The surface covered by the binder ran along an exposed β-strand of the target, the LysR family transcriptional regulator substrate-binding protein of Enterobacter ludwigii. At one end of this strand lay a polar patch of arginines and serines, and toward the other a helix presented a largely hydrophobic face.

Target sequence: MRCEDELFLPLHTEPFLLALPGDHPLTAKTTVTEADLHGLCWIMCPELSSHQRLLPVYGATANSPAANAGTYSLALRLVTQGLGVAIVPESLAREHLQVVTRALPGHPLSRRTGVCYAVQSLSFPAVDQLIQHLMRITR

Starting sequence of the 75-residue minibinder: MSKLGPGDAKFVIEDEKFTEEEAKKEIEALAKALNLSKVEVKDDLYIHGGLNDKYSIDIYYDPEEGVIYIHLREN

In silico complex, binder last:
């Protein structure tokens, strides 16, 4: 949450990806279509704030998840066990080698991470050093 | 709490909250990127270290707000 006198520096943008078990039929395709999403066994994370942004992707199946998980990591573990498929940020999927990822069809969903700091901090040398270091994370 | 002082920052996901799992990963990445000295890991979600000879830093996750606070302190 940002107050009125805060600045936001975006440092990283990452997509949400479809996470599949390695033996899922969709792994045979490089491009997943909207029609391919019909009837999938979704593992959802309803307590995470991203869930609201994913509802349009789930469509009518939002009311019929195969499972609910409390975290992306748990959802990814359930994917590797064959309980279903999930939509997760790229950075978390990357840590699960047994998961195959695919881009979501249509306009990509993404999220930005960054740093908020007070306007007064622009005159504070330590914050300037912090910002310079943080910019190196984004490549 | 929602106000940031001149030595403070917060690492955020725009319009979202970090989960605990995400915060742990980001705190580790922040510590590496900042090349902190004399790092003290207080737990998975809280670290302290030296930024340079003049400043130290606390980095920790706030689960209520879903953000990672960064507090810079002059030595």
């Amino acid at each position: 949450m940002r107050c009125e006198d805060e600045l936001f520096l975006p440092l990283h943008t990452e997509p949400f990806l479809l996470a599949l078990p390695g033996d899922h039929p969709l792994t045979a395709k490089t491009t997943v279509t909207e029609a391919d999403l019909h009837g999938l066994c979704w593992i959802m994370c309803p307590e995470l704030s991203s869930h609201q942004r994913l509802l349009p992707v789930y469509g009518a199946t939002a009311n019929s998840p195969a499972a609910n998980a409390g975290t992306y990591s748990l959802a990814l573990r359930l994917v590797t066990q064959g309980l279903g498929v999930a939509i997760v940020p790229e950075s978390l999927a990357r840590e699960h080698l047994q998961v195959v990822t695919r881009a979501l069809p249509g306009h990509p969903l993404s999220r930005r991470t960054g740093v908020c700091y007070a306007v007064q901090s622009l005159s504070f040398p330590a914050v300037d050093q912090l910002i310079q270091h943080l910019m190196r994370i984004t490549r | 709490m929602s106000k940031l002082g001149p030595g403070d920052a917060k690492f955020v996901i725009e319009d979202e909250k970090f989960t605990e799992e995400e915060a742990k990963k980001e705190i580790e990445a922040l510590a590496k990127a900042l090349n902190l000295s004399k790092v003290e890991v207080k737990d998975d979600l809280y670290i302290h270290g030296g930024l340079n000879d003049k400043y130290s830093i606390d980095i920790y996750y706030d689960p209520e707000e879903g953000v990672i606070y960064i507090h810079l302190r002059e030595n």

The binder's first strand paired with the target's strand through backbone hydrogen bonds to Arg112, Gly114 and Cys116. The following loop and the start of the binder's first helix faced the polar patch, while the end of that helix and the later strands met the hydrophobic face. Every structure and effect on binding described here was a computed estimate, presumably reasonable but never measured. Each round made one or two swaps in the incumbent, the best binder design up to that point.

The first round changed Ser2 to Leu and Ile13 to Leu, and predicted affinity stayed about the same. Position 2, in the N-terminal loop, made no lasting contact in either form. On the first strand, leucine lay against target Arg111 and Thr113 just as isoleucine had, suggesting that either aliphatic shape fitted. The starting design remained the incumbent.

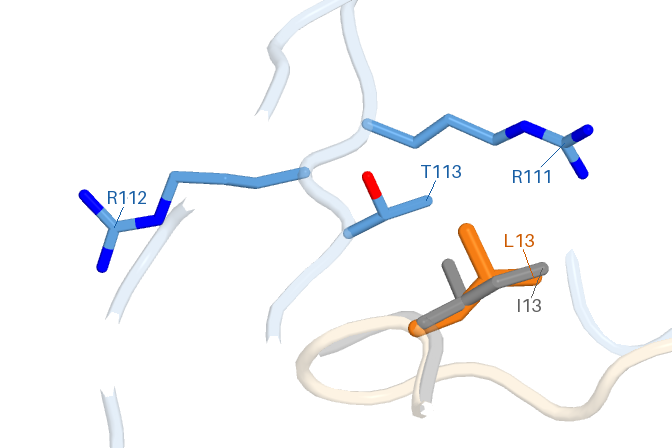
Binder Ile13 to Leu, with the old side chain in gray, the new one in orange, and target Arg111, Arg112 and Thr113 in blue. Here and below, any dashes link polar atoms that lie close in one sampled model; the description keeps to bonds found in a majority of the models.

Swapping Pro6 to Gln was predicted to be harmless but no help, and it was not kept. The loop proline had rested on target Gln120 and made a backbone hydrogen bond to Ser121, whereas glutamine only grazed target Phe124. Those original contacts therefore seemed dispensable.

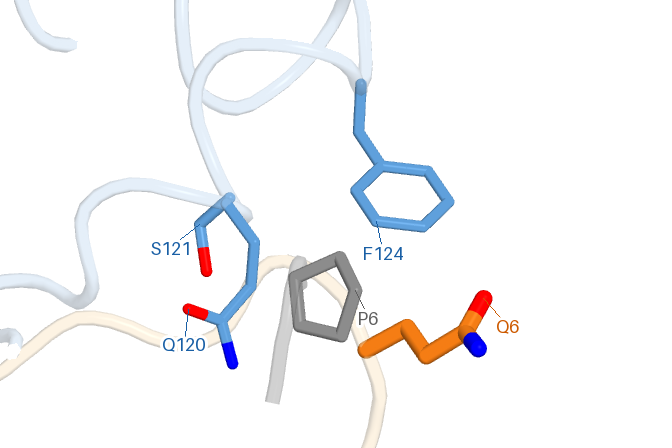
Binder Pro6 to Gln beside target Gln120, Ser121 and Phe124.

Glu16 to Ala, together with Glu22 to Asp, was strongly disfavored by the calculation. From the loop after the first strand, Glu16 had formed salt bridges with target Arg53 and Arg111, which alanine could not make. In the first helix, Asp22 kept a bridge to target Arg111 but lost the glutamate's packing against Tyr72 and Leu92. Removing a charge beside the arginines was a plausible cause, although the swaps were not separated.

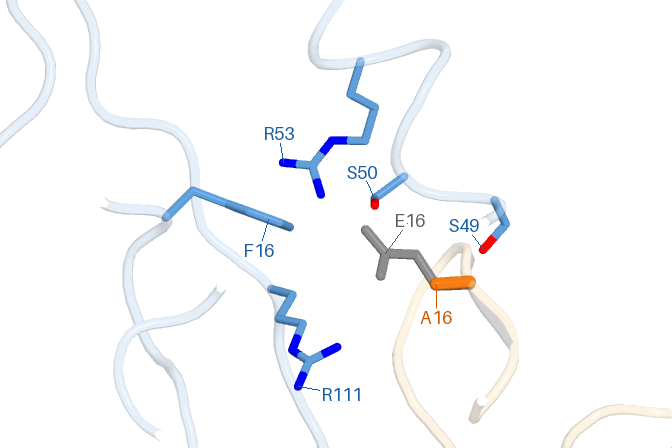
Binder Glu16 to Ala near target Ser49, Ser50, Arg53 and Arg111.

With Leu51 to Phe, computed binding went up. The leucine, on the binder's third strand, had had no stable contact with the target, but phenylalanine reached Gln129 and Leu130 on the target's helix. The larger ring probably filled a gap and buried more nonpolar surface. Elsewhere, binder Pro6 settled against target Phe124. This variant became the incumbent.

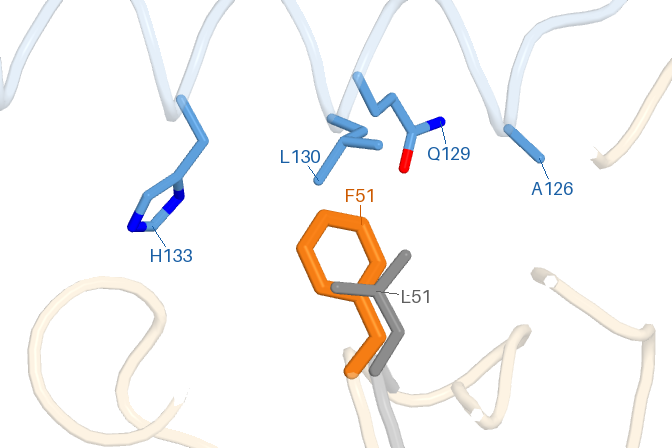
Binder Leu51 to Phe facing target Ala126, Gln129, Leu130 and His133.

The next variant combined Phe11 to His with Thr19 to Ser and was expected to be a stronger binder. On the first strand, Phe11 had covered target Leu11, Thr113, Gly114 and Val115. Histidine touched only Gly114 and Val115 of these, but added a hydrogen bond to the Gly114 backbone. Loop position 19 skimmed target Leu48 both before and after, and binder Glu16 gained packing against target Arg53. Neither swap could be credited alone, and both were carried forward with Phe51.

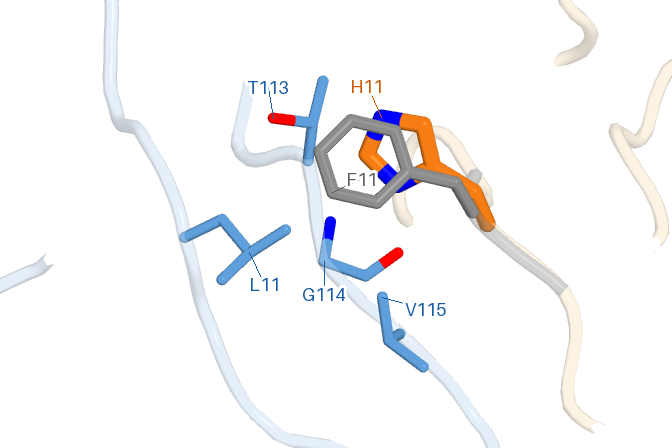
Binder Phe11 to His against target Leu11, Thr113, Gly114 and Val115.

Predicted affinity was lower when Glu16 to Asp and Lys17 to Pro were made in this new incumbent. Aspartate hydrogen-bonded to target Ser49 and Ser50 but gave up the salt bridges to Arg53 and Arg111. Proline leaned on target Leu48 and lacked the lysine's backbone hydrogen bond to Ser49. Binder Asp15 took over a bridge to target Arg53, apparently without making up for the losses.

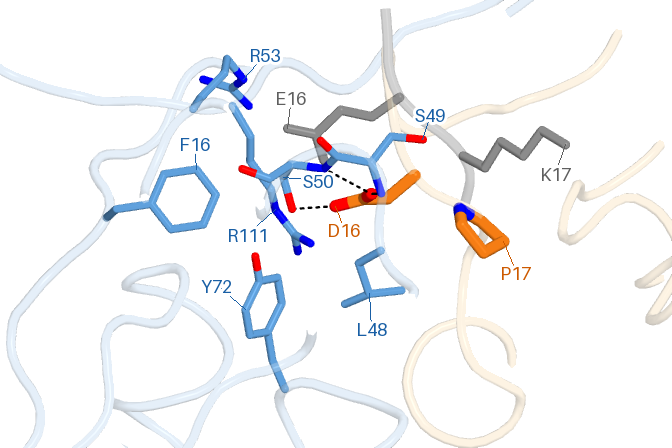
Binder Glu16 to Asp and Lys17 to Pro among target Leu48, Ser49, Ser50, Arg53 and Arg111.

Glu16 to Trp, paired with Ile57 to Val, was predicted to be very harmful. Tryptophan spread across target Phe16, Ser49, Ser50, Arg53, Leu109 and Arg111, but could form no salt bridge. Position 57, on the fourth strand, stayed in marginal contact with target Leu130. The likeliest reading was that broad packing could not replace charge pairing at this basic patch.

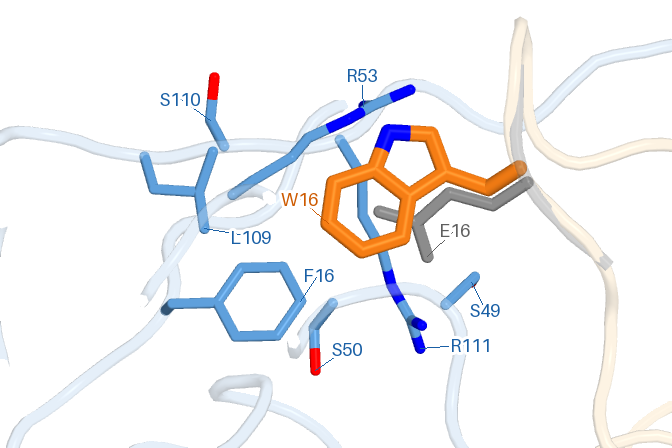
Binder Glu16 to Trp with target Phe16, Ser49, Ser50, Arg53, Leu109 and Arg111.

Changing Ala33 to Leu left computed binding essentially level. This residue, near the end of the first helix, kept its backbone hydrogen bond to target His133 and now reached Ile137. However, binder Leu34 lost its packing against target His133, so one contact may simply have been traded for another. The incumbent kept its alanine.

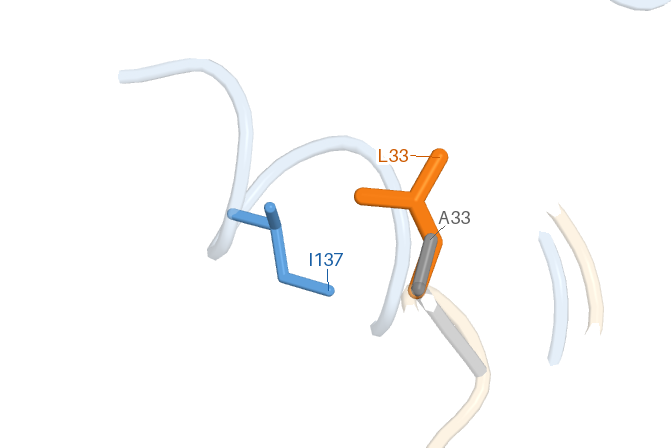
Binder Ala33 to Leu next to target Ile137.

Lys10 to Arg, combined with Ala33 to Leu, was neither favored nor disfavored by the calculation. On the first strand, arginine preserved the salt bridge to target Glu6 and the backbone pairing with Cys116, though not the packing against that cysteine. Leu33 touched target Leu134 and Ile137, while binder Leu34 again lost target His133. Either positive side chain seemed adequate at position 10, and neither swap was retained.

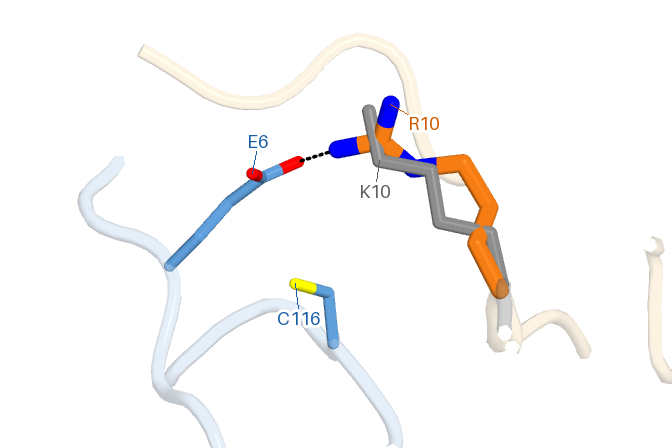
Binder Lys10 to Arg beside target Glu6 and Cys116.

Computed binding went down with Val12 to Thr and Glu22 to Met, and the binder adopted a different pose. Val12 had sat against target Phe8 and Cys116 and paired its backbone with Gly114, but threonine held no consistent contact. Met22 lay against target His12, having left Tyr72 and Arg111. A hydroxyl in a nonpolar site or the loss of a salt bridge could each have unsettled the original arrangement.

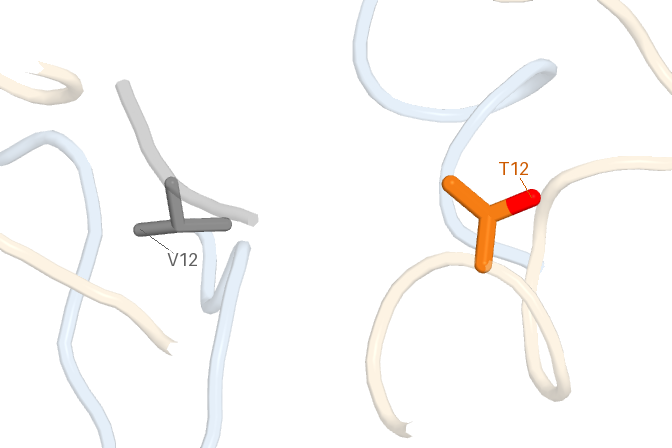
Binder Val12 to Thr, with the old binder superposed on the new pose and no target residue near enough to draw.

His11 to Leu and Ile57 to Val were together predicted to be harmless, without displacing the incumbent. Leu11 packed against target Thr113 and Gly114 without the histidine's hydrogen bond, and Val57 lost a faint contact with target Leu130. That hydrogen bond thus appeared unnecessary. The tolerance of valine also pointed to tryptophan as the main liability in the earlier pairing.

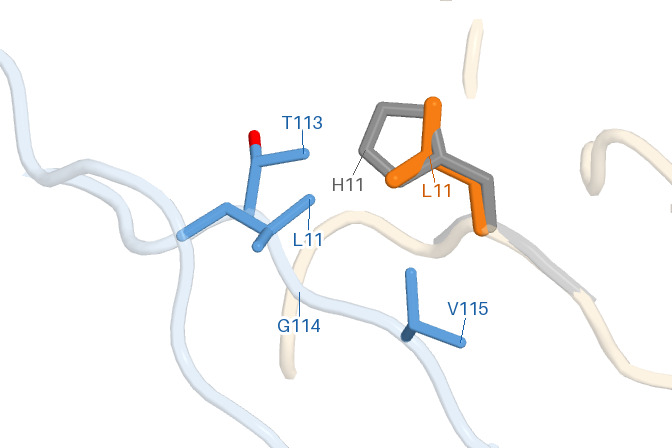
Binder His11 to Leu against target Leu11, Thr113, Gly114 and Val115.

On its own, Glu16 to Asp was expected to give a weaker binder. Aspartate only brushed target Ser49, Ser50 and Arg111, and the salt bridges to Arg53 and Arg111 disappeared. Because the swap kept the charge and removed just one methylene group, it suggested that the carboxylate needed the full reach of glutamate.

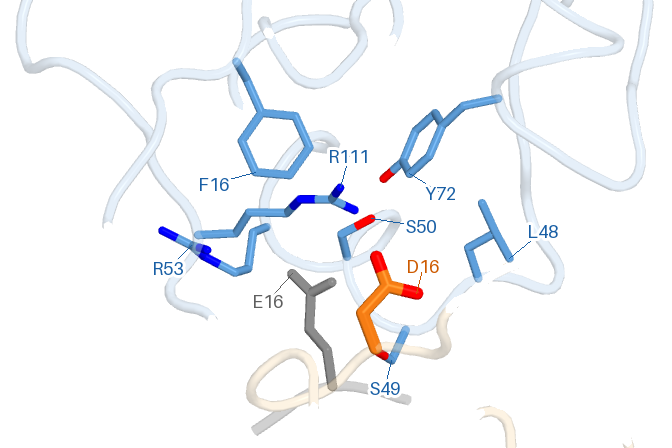
Binder Glu16 to Asp near target Ser49, Ser50, Arg53 and Arg111.

The calculation disfavored Lys10 to Arg with Lys17 to Pro. Arg10 again held target Glu6 and Cys116, but Pro17 lost the lysine's packing and backbone hydrogen bond with target Ser49. Neighboring Glu16 gained hydrogen bonds while losing its packing on target Ser50 and Arg53. Since arginine had been tolerated before, proline was the likelier cause, perhaps because its ring restricted the loop's backbone and removed an amide hydrogen.

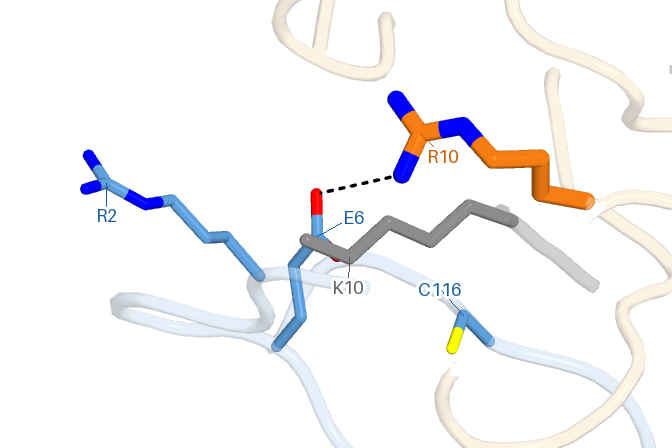
Binder Lys10 to Arg with target Arg2, Glu6 and Cys116.

After Ile13 to Tyr, predicted affinity was far lower. Tyrosine still lay against target Arg111 and Thr113 and even added a hydrogen bond to Arg111, so its own contacts did not explain the drop. Elsewhere, binder Glu16 lost packing on target Arg53, and backbone hydrogen bonds shifted or vanished at target Ser121 and His133. As leucine had been tolerated here, the bulkier ring may have altered how the binder was seated.

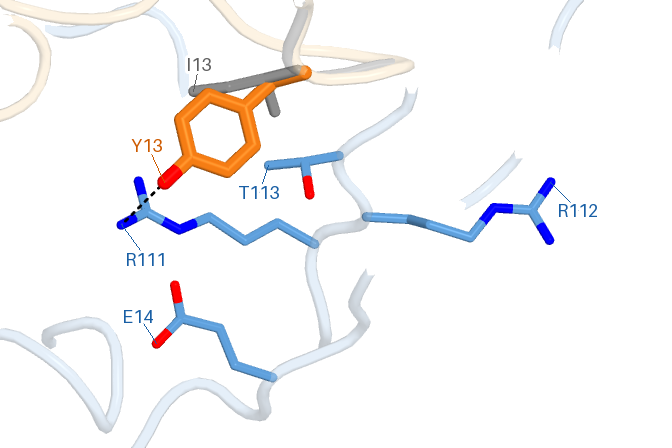
Binder Ile13 to Tyr beside target Glu14, Arg111, Arg112 and Thr113.

His11 to Met made little difference to computed binding and was not adopted. Methionine rested on target Thr113 and Val115, with no hydrogen bond to Gly114. Histidine, leucine and methionine thus all appeared acceptable. The earlier gain might have come from removing phenylalanine or from the accompanying Ser19, a question that remained open.

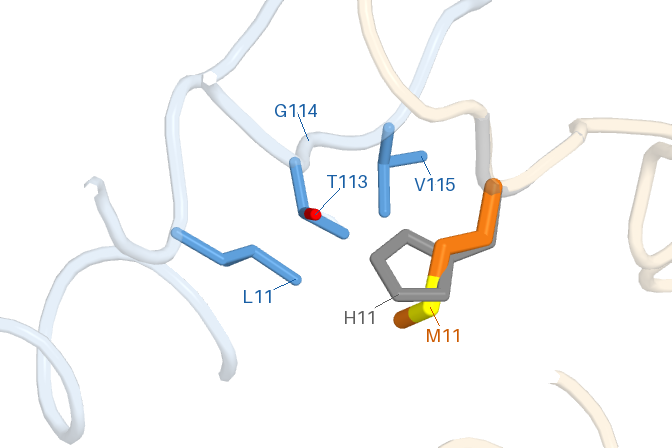
Binder His11 to Met against target Leu11, Thr113, Gly114 and Val115.

Pro6 to Ser with Tyr55 to Met sent computed binding sharply down. Serine gave up the proline's contact with target Phe124 and scarcely met Gln120 and Ser121. On the fourth strand, Tyr55 had covered target Pro125, Ala126 and Gln129, whereas methionine lay on Phe124 and Ala126. Position 6 had accepted glutamine in the starting design, so loss of the flat aromatic ring was the more probable cause, though it was not tested alone.

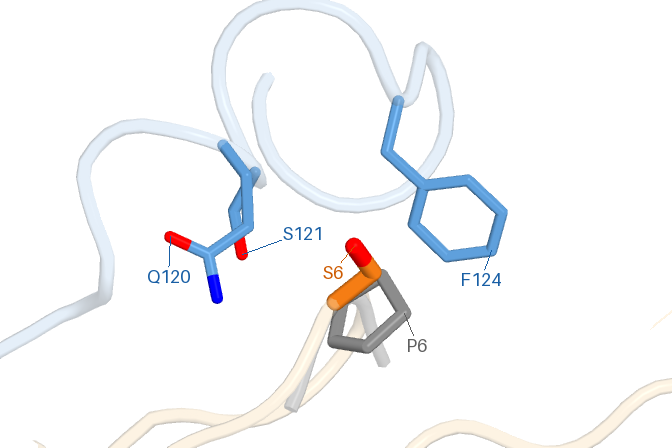
Binder Pro6 to Ser near target Gln120, Ser121 and Phe124.

Combining Pro6 to Gln with Leu34 to Asp was predicted to be severely harmful. The binder could not be placed reliably, so no new contacts could be read. In the incumbent, Pro6 had touched target Phe124, and Leu34, on the first helix, had nestled among target Leu130, His133 and Leu134. Given the earlier tolerance of Gln6, the cost of burying a carboxylate on this hydrophobic face was the natural suspect.

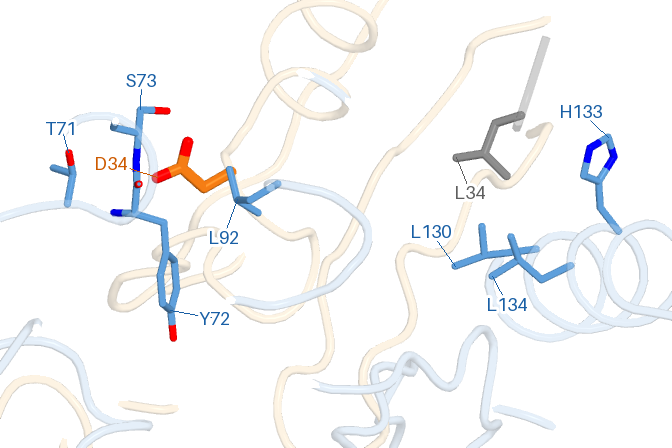
Binder Leu34 to Asp, with the variant superposed on the earlier design's pose and target residues including Leu130, His133 and Leu134 drawn.

Glu22 to Asp alongside Ala33 to Leu gave a lower predicted affinity. Asp22 kept the salt bridge to target Arg111 but no longer reached Tyr72, and binder Glu16 lost its own bridge to that arginine. Leu33 behaved as it had alone, touching target Ile137. Since that swap had been neutral, the shorter acid was probably responsible, perhaps by disturbing how the two binder carboxylates shared one arginine.

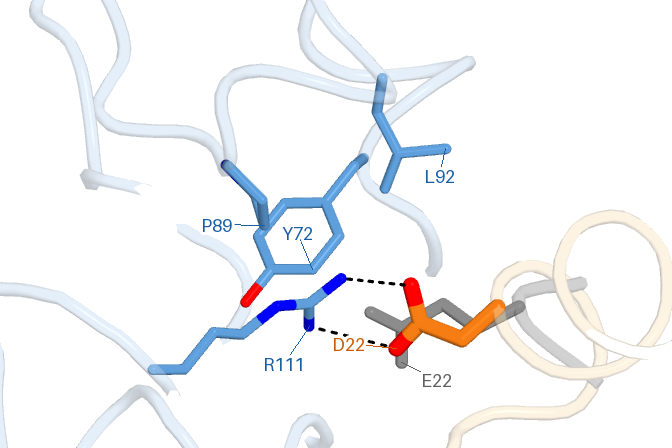
Binder Glu22 to Asp among target Tyr72, Pro89, Leu92 and Arg111.

The best design overall was the incumbent from the fifth round, carrying Phe11 to His, Thr19 to Ser and Leu51 to Phe. Its interface was modelled with confidence, and it was expected to be a much stronger binder than the starting design.

Final sequence: MSKLGPGDAKHVIEDEKFSEEEAKKEIEALAKALNLSKVEVKDDLYIHGGFNDKYSIDIYYDPEEGVIYIHLREN

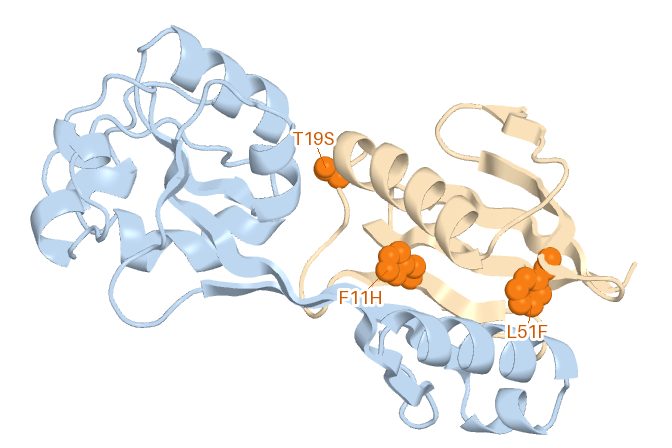
The whole final complex, with the target in pale blue, the binder in pale orange and the side chains that differ from the start as orange spheres.

Taken together, the predictions favored a binder that paired with the target's strand and was anchored on both flanks. Along the binder's first strand, they supported lysine or arginine at position 10 opposite target Glu6, valine at 12 against target Phe8, and isoleucine or leucine at 13, while position 11 accepted histidine, leucine or methionine. At the polar patch, they favored glutamate at binder positions 16 and 22, the former long enough to bridge target Arg53 and Arg111, the latter to engage both Arg111 and Tyr72. On the hydrophobic face around target Leu130, they favored large nonpolar or aromatic binder side chains: Phe51, the only swap predicted to be helpful by itself, and probably Leu34 and Tyr55. They argued against shortening Glu16 or putting tyrosine at 13. Less directly, through paired swaps, they also disfavored removing the charge of either glutamate, shortening Glu22, and placing threonine at 12, proline at 17, an acid at 34 or methionine at 55.